Fitting a minibinder to a bacterial abortive phage infection protein

The site on this abortive phage infection protein mixes two kinds of chemistry. Much of it is made of loops, where acidic side chains and exposed backbone groups lie beside prolines, leucines and tyrosines. A binder has to cover the nonpolar surface while leaving the neighboring polar groups with partners or access to water. The binder here is a helical miniprotein of 91 residues. Every structure and binding effect described below is a computational prediction, with no measurement behind it.

The target sequence: MTKYEKMDSLVENNGGYLLTSAVQEAGISRTYLMRYVRERDMERVEQGIYVSPDTLPDPLFVLQLKNAGVIYSHETALYLHGLMEREPSRIFVSVKRGYNATHLINRGIKPFFIRQDFFDTGVTAVKTAYGNEVRAYDIDRTVCDIVRRKEEMDVQVFQTAMKGYMAGNQKNLHRLMAYAKALGVDRRIRDYTEVML

The starting binder sequence: MDEEKVRILKRFLEEMKSYVGESEEFAYESIVKQYEKLKDGDLDDDEKEKIYKRVLRKMIKLLEFMIKRTPNESDRARLEAIMEALEKMLE

This is the structural model for those sequences.
Amino acid sequence: MTKYEKMDSLVENNGGYLLTSAVQEAGISRTYLMRYVRERDMERVEQGIYVSPDTLPDPLFVLQLKNAGVIYSHETALYLHGLMEREPSRIFVSVKRGYNATHLINRGIKPFFIRQDFFDTGVTAVKTAYGNEVRAYDIDRTVCDIVRRKEEMDVQVFQTAMKGYMAGNQKNLHRLMAYAKALGVDRRIRDYTEVML
Amino acid sequence: MDEEKVRILKRFLEEMKSYVGESEEFAYESIVKQYEKLKDGDLDDDEKEKIYKRVLRKMIKLLEFMIKRTPNESDRARLEAIMEALEKMLE
């Protein structure tokens, strides 16, 4: 099995993307990687991340490949779950409290800092519009997040999301209430479920 | 490589630009970079044709995304017309 065959496999198994770190873990030199990139006409989309010329680069997938510690949340999670008609004007992520988010903020990304004991709760895999799998909070956790932040959101975005959530088939009210209690918004959530259900 | 094909492709790229949303800018820029390679005088006709078809396929896929999220009927119809034209150019 040649080094080029290994890199072809890495690209195919990762949606058309090739990471420098994955190539290094396979025992392949940077010299071979750069030759491969040139010969396959790969596009560099971030430092250490290349994409096949036949693949549309997916900004949410690339961002999370580069920044493994971000979870898509709030408006971005709403959009990923189909609870928001218009794409948000910026990317919304959650990170652990203490995460250095300066580089995200400089790029116009909105980070939310979450306590460590709750950061991983409700993380799920969601497909982007490009067909790639990213990590985002599940629909029930996302509703709790936006309810806690309601006063800071556009009213129409919030109301559309809540209406779509309550009418939809994907909600899990048991998980919703469990998350709501953990976030201290269980009373607010109950008010919505009693009015809208 | 037919220079008229490249000119028509550029015209459709320019028309698409006014509809590109923030989440599609990354993909749009990638398509433009591929399109710009068609201006390279060192590429032979087979290489140019390969790149030309790649640009067409990527434009069509991006249009699919844009059409799905465009609520305005007039804008959606225009995007669909561009996509149909590109599909014929790919045939």

The binder meets the target through its second and third helices and the loop leading into helix 2. That loop lies against target E87 and S89, the helices cover the target stretch from P53 to V62 along with Y130, and basic binder side chains reach toward target D41, E43 and D54. Each step makes one or more mutations in the parent, meaning the best design so far, and is compared with it.

In the first step, K58D is predicted to be strongly unfavorable for binding. In the parent, this helix 3 lysine hydrogen bonds to the backbone of target P53 and rests against target L56. With aspartate, the binder has no reliably predicted placement, so there are no new contacts to read. A plausible inference is that a short, negatively charged side chain is poorly suited to a spot beside a leucine, a backbone carbonyl and the acidic target D54. The parent keeps K58.

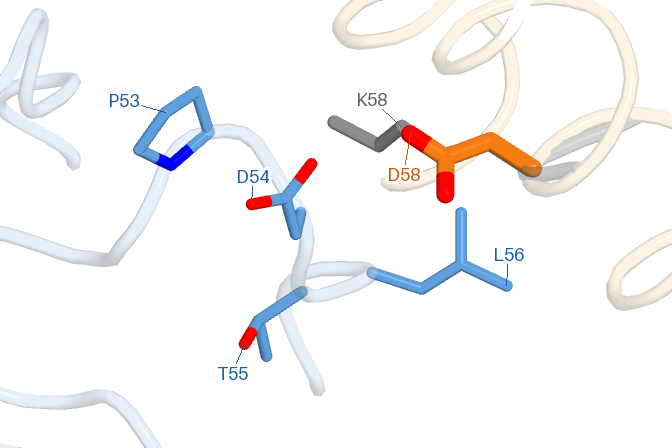
K58D, with the variant laid onto the parent's pose near target P53, D54, T55 and L56; in close-ups the old side chain is gray, the new one orange and the target's residues blue. In every panel, a dashed line is a polar contact in that particular model; the text goes by what most predictions agree on, which may be fewer bonds.

The short version for F65E: likely worse binding. The phenylalanine, further along helix 3, lies against target L56 and Y130, whereas glutamate only grazes target A129. Elsewhere, binder S23 settles against target E87, but binder E22 loses its backbone hydrogen bond to that residue. Putting a charge where a nonpolar group covered a nonpolar patch probably accounts for the loss, and the mutation is dropped.

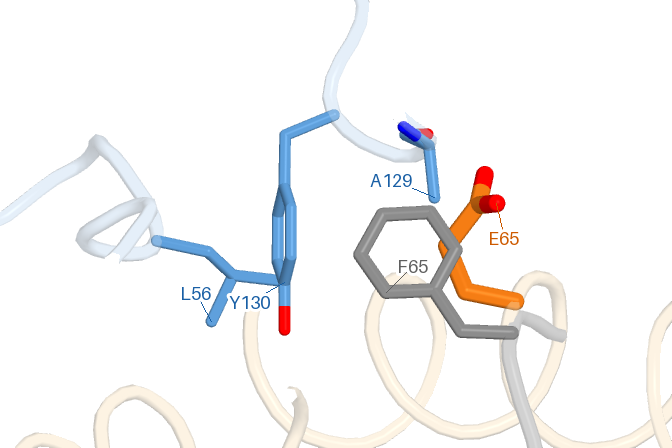
F65E beside target L56, A129 and Y130.

Carrying K61Y, the binder is predicted to bind worse than the parent. The lysine leans on target L56, a reminder that its carbon chain can serve as a nonpolar surface. The tyrosine variant cannot be placed with confidence, so contacts do not explain the result. A rigid ring may simply be harder to accommodate here than a flexible chain. K61 stays.

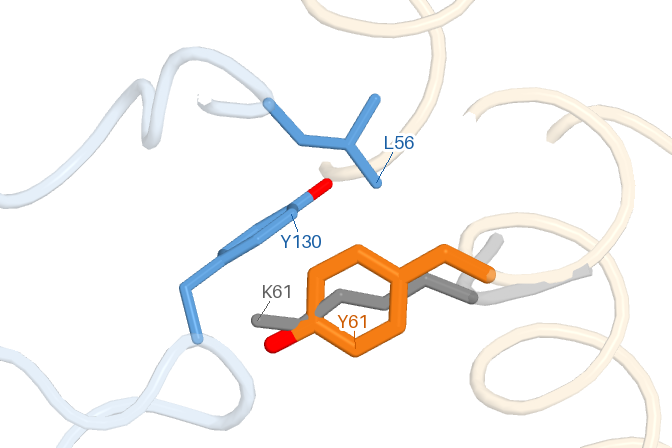
K61Y near target L56 and Y130.

E22N is predicted to be strongly favorable for binding. The loop glutamate hydrogen bonds through its backbone to target E87 and lies against target S89. Asparagine keeps the backbone bond and adds hydrogen bonds to the backbone of target P88 and S89. Its amide can both donate and accept, which suits an exposed loop, although seeing new bonds does not establish that they cause the gain. This design becomes the parent.

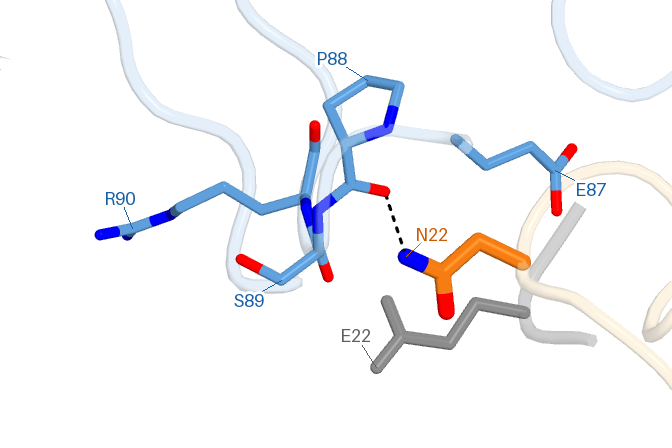
E22N beside target E87, P88, S89 and R90.

For F26M, the short version is likely better binding. On helix 2, the phenylalanine spreads over target V45, P57, D58, P59 and V62. Methionine keeps P57, P59 and V62 and lets go of the others. Meanwhile, binder Q34 gains a hydrogen bond to target D41, and binder F65 reaches target A129. The slimmer, more flexible side chain may let the helices seat better, even though it touches less of the target itself. M26 is carried forward.

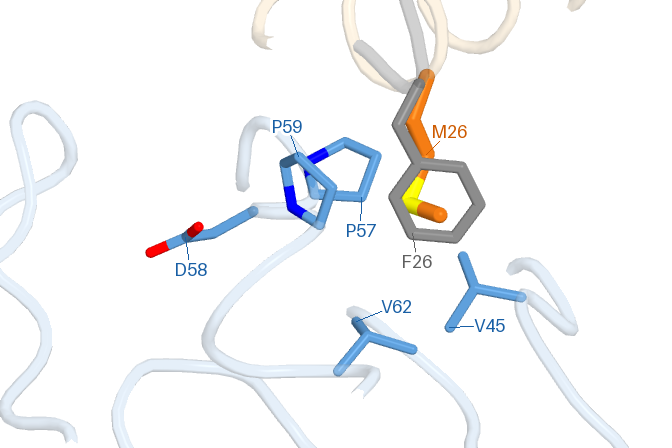
F26M among target V45, P57, D58, P59 and V62.

Carrying S30P and Q34N, the binder is expected to bind far worse than the parent. Binder S30 hydrogen bonds to target E43 and touches P57, while proline merely rests against E43. Binder Q34 bonds to target D41, while the shorter asparagine only brushes E43. The neighbors shift too: binder A27 leaves target L56 and Y130 for P57, binder I31 loses L56, and binder K61 picks up target D54. Proline lacks a backbone NH and may distort helix 2, but the two mutations are not tested separately. Neither is kept.

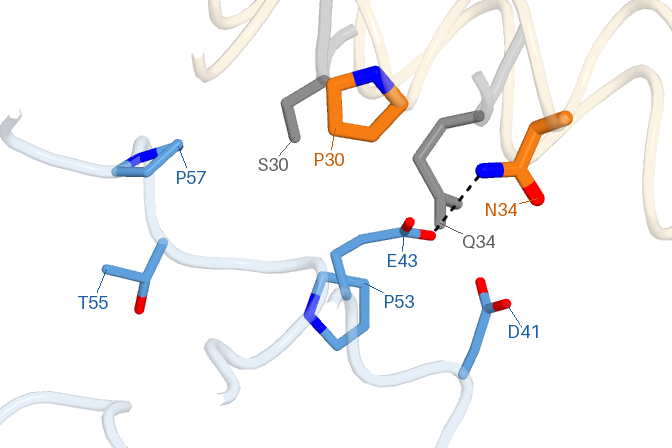
S30P and Q34N near target D41, E43, P53, T55 and P57.

Together, S23L and F65I are predicted to be favorable for binding. The loop serine bonds to target E87 and Y130 through its backbone, and to E87 through its hydroxyl. Leucine preserves the backbone bonds and trades the hydroxyl for contact with a largely nonpolar pocket formed by target P59, L60, Y79, E87 and I91. At binder position 65, isoleucine stays against target A129 and Y130 but no longer reaches L56. Both side chains suit their surroundings, and this step cannot divide the credit between them. Both enter the parent.

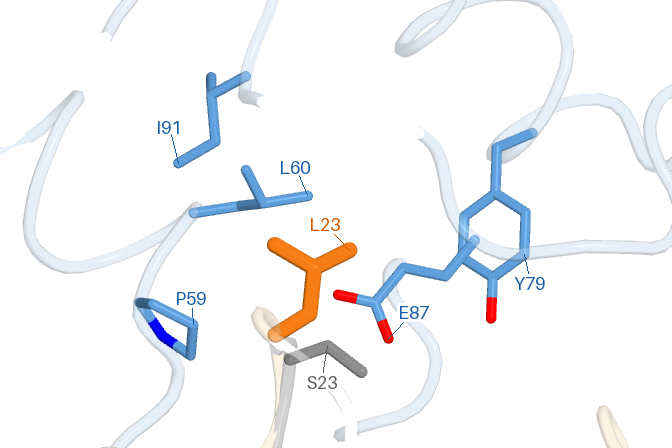
S23L with target P59, L60, Y79, E87 and I91.

The short version for L23F: likely no change. Phenylalanine keeps the backbone bonds and most of the leucine's pocket contacts, giving up target P59 while reaching target T76 and P88. The pocket appears to have room for a ring without rewarding the added bulk. L23 remains.

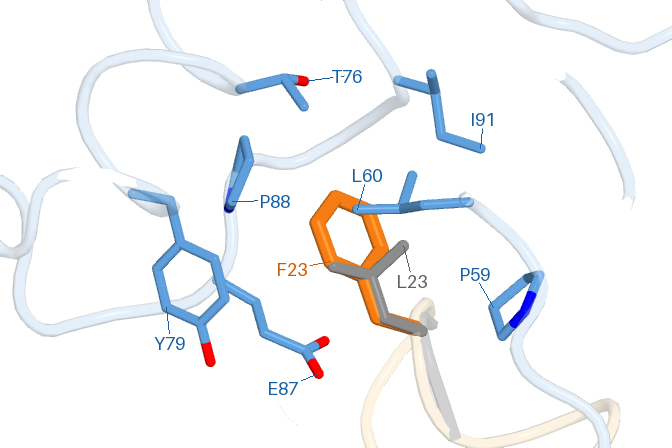
L23F among target P59, L60, T76, Y79, E87, P88 and I91.

Carrying K37L, the binder is predicted to bind like the parent. The helix 2 lysine forms a salt bridge with target D41, whereas leucine makes no lasting contact with the target. Binder Q34 and R54 also lose their links to D41. That so much can go with so little effect suggests these interactions add little, perhaps because water competes well for the same groups. The parent is unchanged.

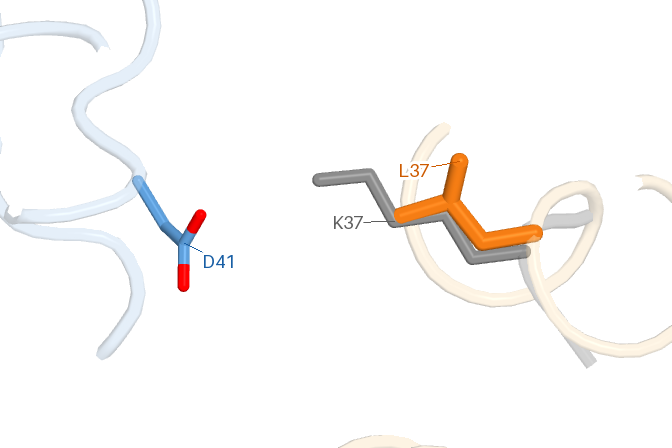
K37L near target D41.

The pair L23Q and K58D is predicted to be strongly unfavorable for binding. Glutamine retains the backbone bonds at binder position 23 and touches target L60, Y79 and E87, but loses P59 and I91. The aspartate at binder position 58 still meets target L56 but loses the lysine's hydrogen bond and contact with P53. Binder R54 loses its salt bridge to target D54, and binder Q34 its bond to D41, while binder K61 gains a bond to the D54 backbone. K58D alone causes a large predicted loss in the starting design, so it is the likelier culprit, and the effect of L23Q remains unknown. Both are discarded.

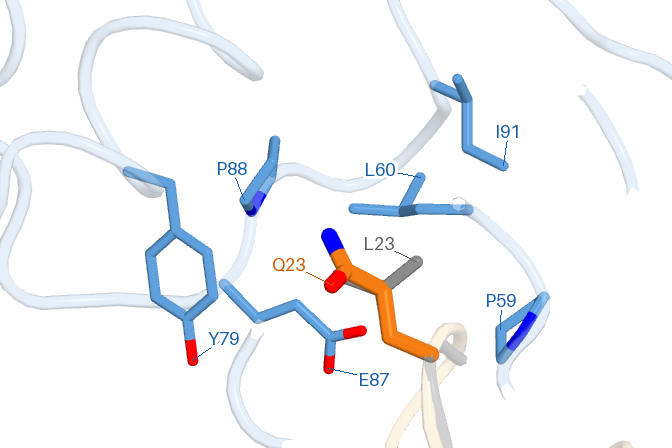
L23Q with target P59, L60, Y79, E87, P88 and I91.

For G21S, the short version is likely no change. The loop glycine hardly meets target E87, and serine adds a hydrogen bond to it. A new bond often replaces one made to water, which may be why it brings no clear gain here. G21 stays.

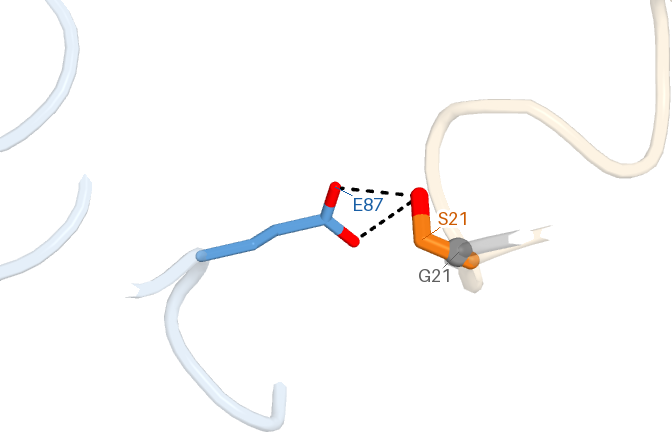
G21S beside target E87.

Carrying R57E, the binder is expected to bind like the parent. This helix 3 arginine only skims target D54, and glutamate has no steady contact at all. The contrast with K58D next door suggests that the cost of an acid depends on how directly it faces the target. The mutation is not adopted.

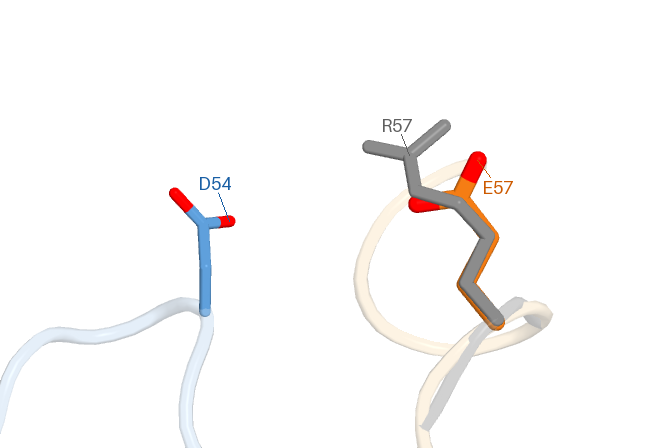
R57E near target D54.

K37Q is predicted to be neutral for binding. The salt bridge to target D41 fades to a glancing contact, and binder Q34 moves its hydrogen bond from D41 to the backbone of target P53. As with K37L, the charge at this position seems dispensable. The parent keeps its lysine.

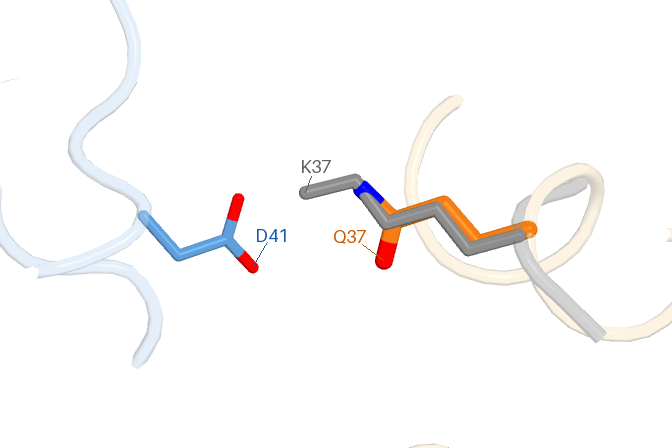
K37Q near target D41.

The short version for G21S with N22K: likely no change. Serine again bonds to target E87. Lysine preserves the backbone bond from binder position 22 to E87 but loses the asparagine's bond to the target S89 backbone. Since G21S alone is neutral in the predictions, that side-chain bond appears to matter little. Neither mutation is kept.

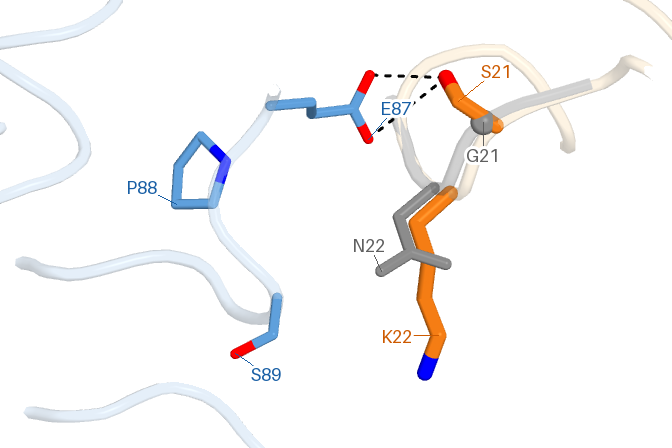
N22K and G21S beside target E87, P88 and S89.

Carrying N22Q and K58L, the binder is predicted to bind about as well as the parent. Glutamine likewise keeps the backbone bond to target E87 and loses the bond to S89. Leucine gives up target P53 and sits against target D54 and L56, while binder Q34 loses its bond to target D41. Unless the mutations offset each other, position 58 needs neither a positive charge nor a hydrogen bond. The trouble with aspartate therefore more likely lies in its negative charge or its lack of nonpolar surface. The parent stands.

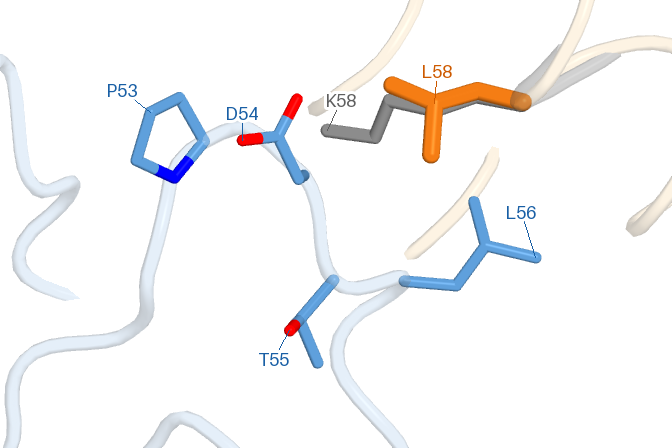
K58L near target P53, D54, T55 and L56.

G21A with L23S is predicted to be neutral for binding. Alanine, like glycine, only grazes target E87. Serine vacates the pocket, keeps the backbone bonds to target E87 and Y130, and restores the hydroxyl bond to E87. Binder N22 loses its backbone bond to E87, and binder E24 no longer sits close to that like charge, which may offer some compensation. The result cautions against crediting leucine alone for the earlier gain from S23L with F65I. The parent retains G21 and L23.

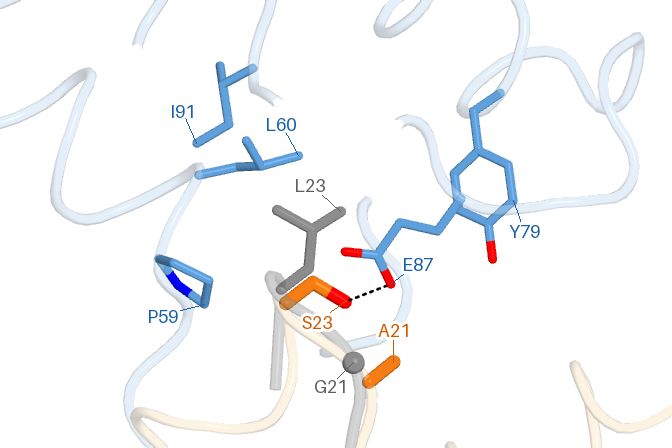
L23S and G21A with target P59, L60, Y79, E87 and I91.

For N22D, the short version is likely no change. Aspartate keeps the backbone bond to target E87 and loses the bond to S89. Position 22 thus tolerates both an acid and the loss of that bond, so neither charge removal nor the bond alone accounts for the large predicted gain from E22N. The contacts leave that gain unexplained. N22 stays.

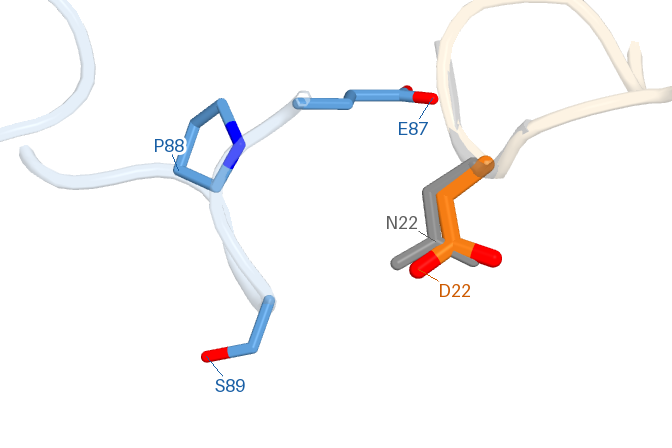
N22D beside target E87, P88 and S89.

The best design overall carries E22N, S23L, F26M and F65I. It is predicted to bind far better than the starting binder, and its interface is modelled with confidence.

The final binder sequence: MDEEKVRILKRFLEEMKSYVGNLEEMAYESIVKQYEKLKDGDLDDDEKEKIYKRVLRKMIKLLEIMIKRTPNESDRARLEAIMEALEKMLE

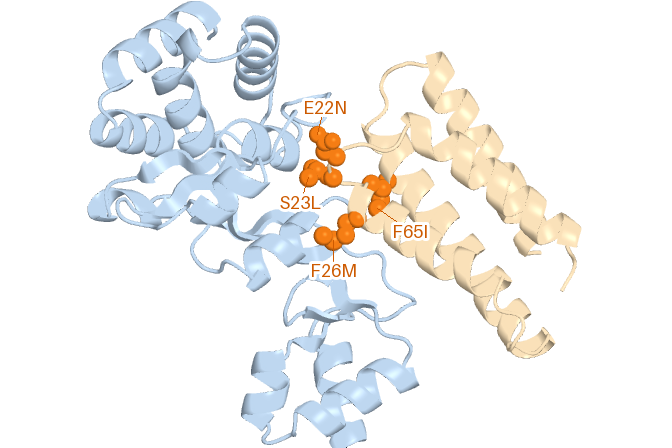
The whole final complex, with the target pale blue, the binder pale orange and the side chains that differ from the start as orange spheres.

The predictions favor a binder that covers the target's nonpolar surface with moderately sized side chains. Methionine is preferred to phenylalanine at binder position 26, over target P57, P59 and V62. Position 65, by target A129 and Y130, suits a nonpolar residue such as isoleucine. Binder A27, I31, K58 and K61 surround target L56, with lysine or apparently leucine acceptable at 58 and lysine preferred to tyrosine at 61.

In the binder's loop, the backbone of position 23 bonds to target E87 and Y130 with every side chain tried there. Leucine or phenylalanine fills the adjacent pocket, although filling it is not shown to be essential. Asparagine is strongly favored over glutamate at 22, and several other polar residues do about as well in later designs. Positions 21, 37 and 57 tolerate the changes tried. The predictions argue against aspartate at 58, glutamate at 65, tyrosine at 61, and the combination of proline at 30 with asparagine at 34.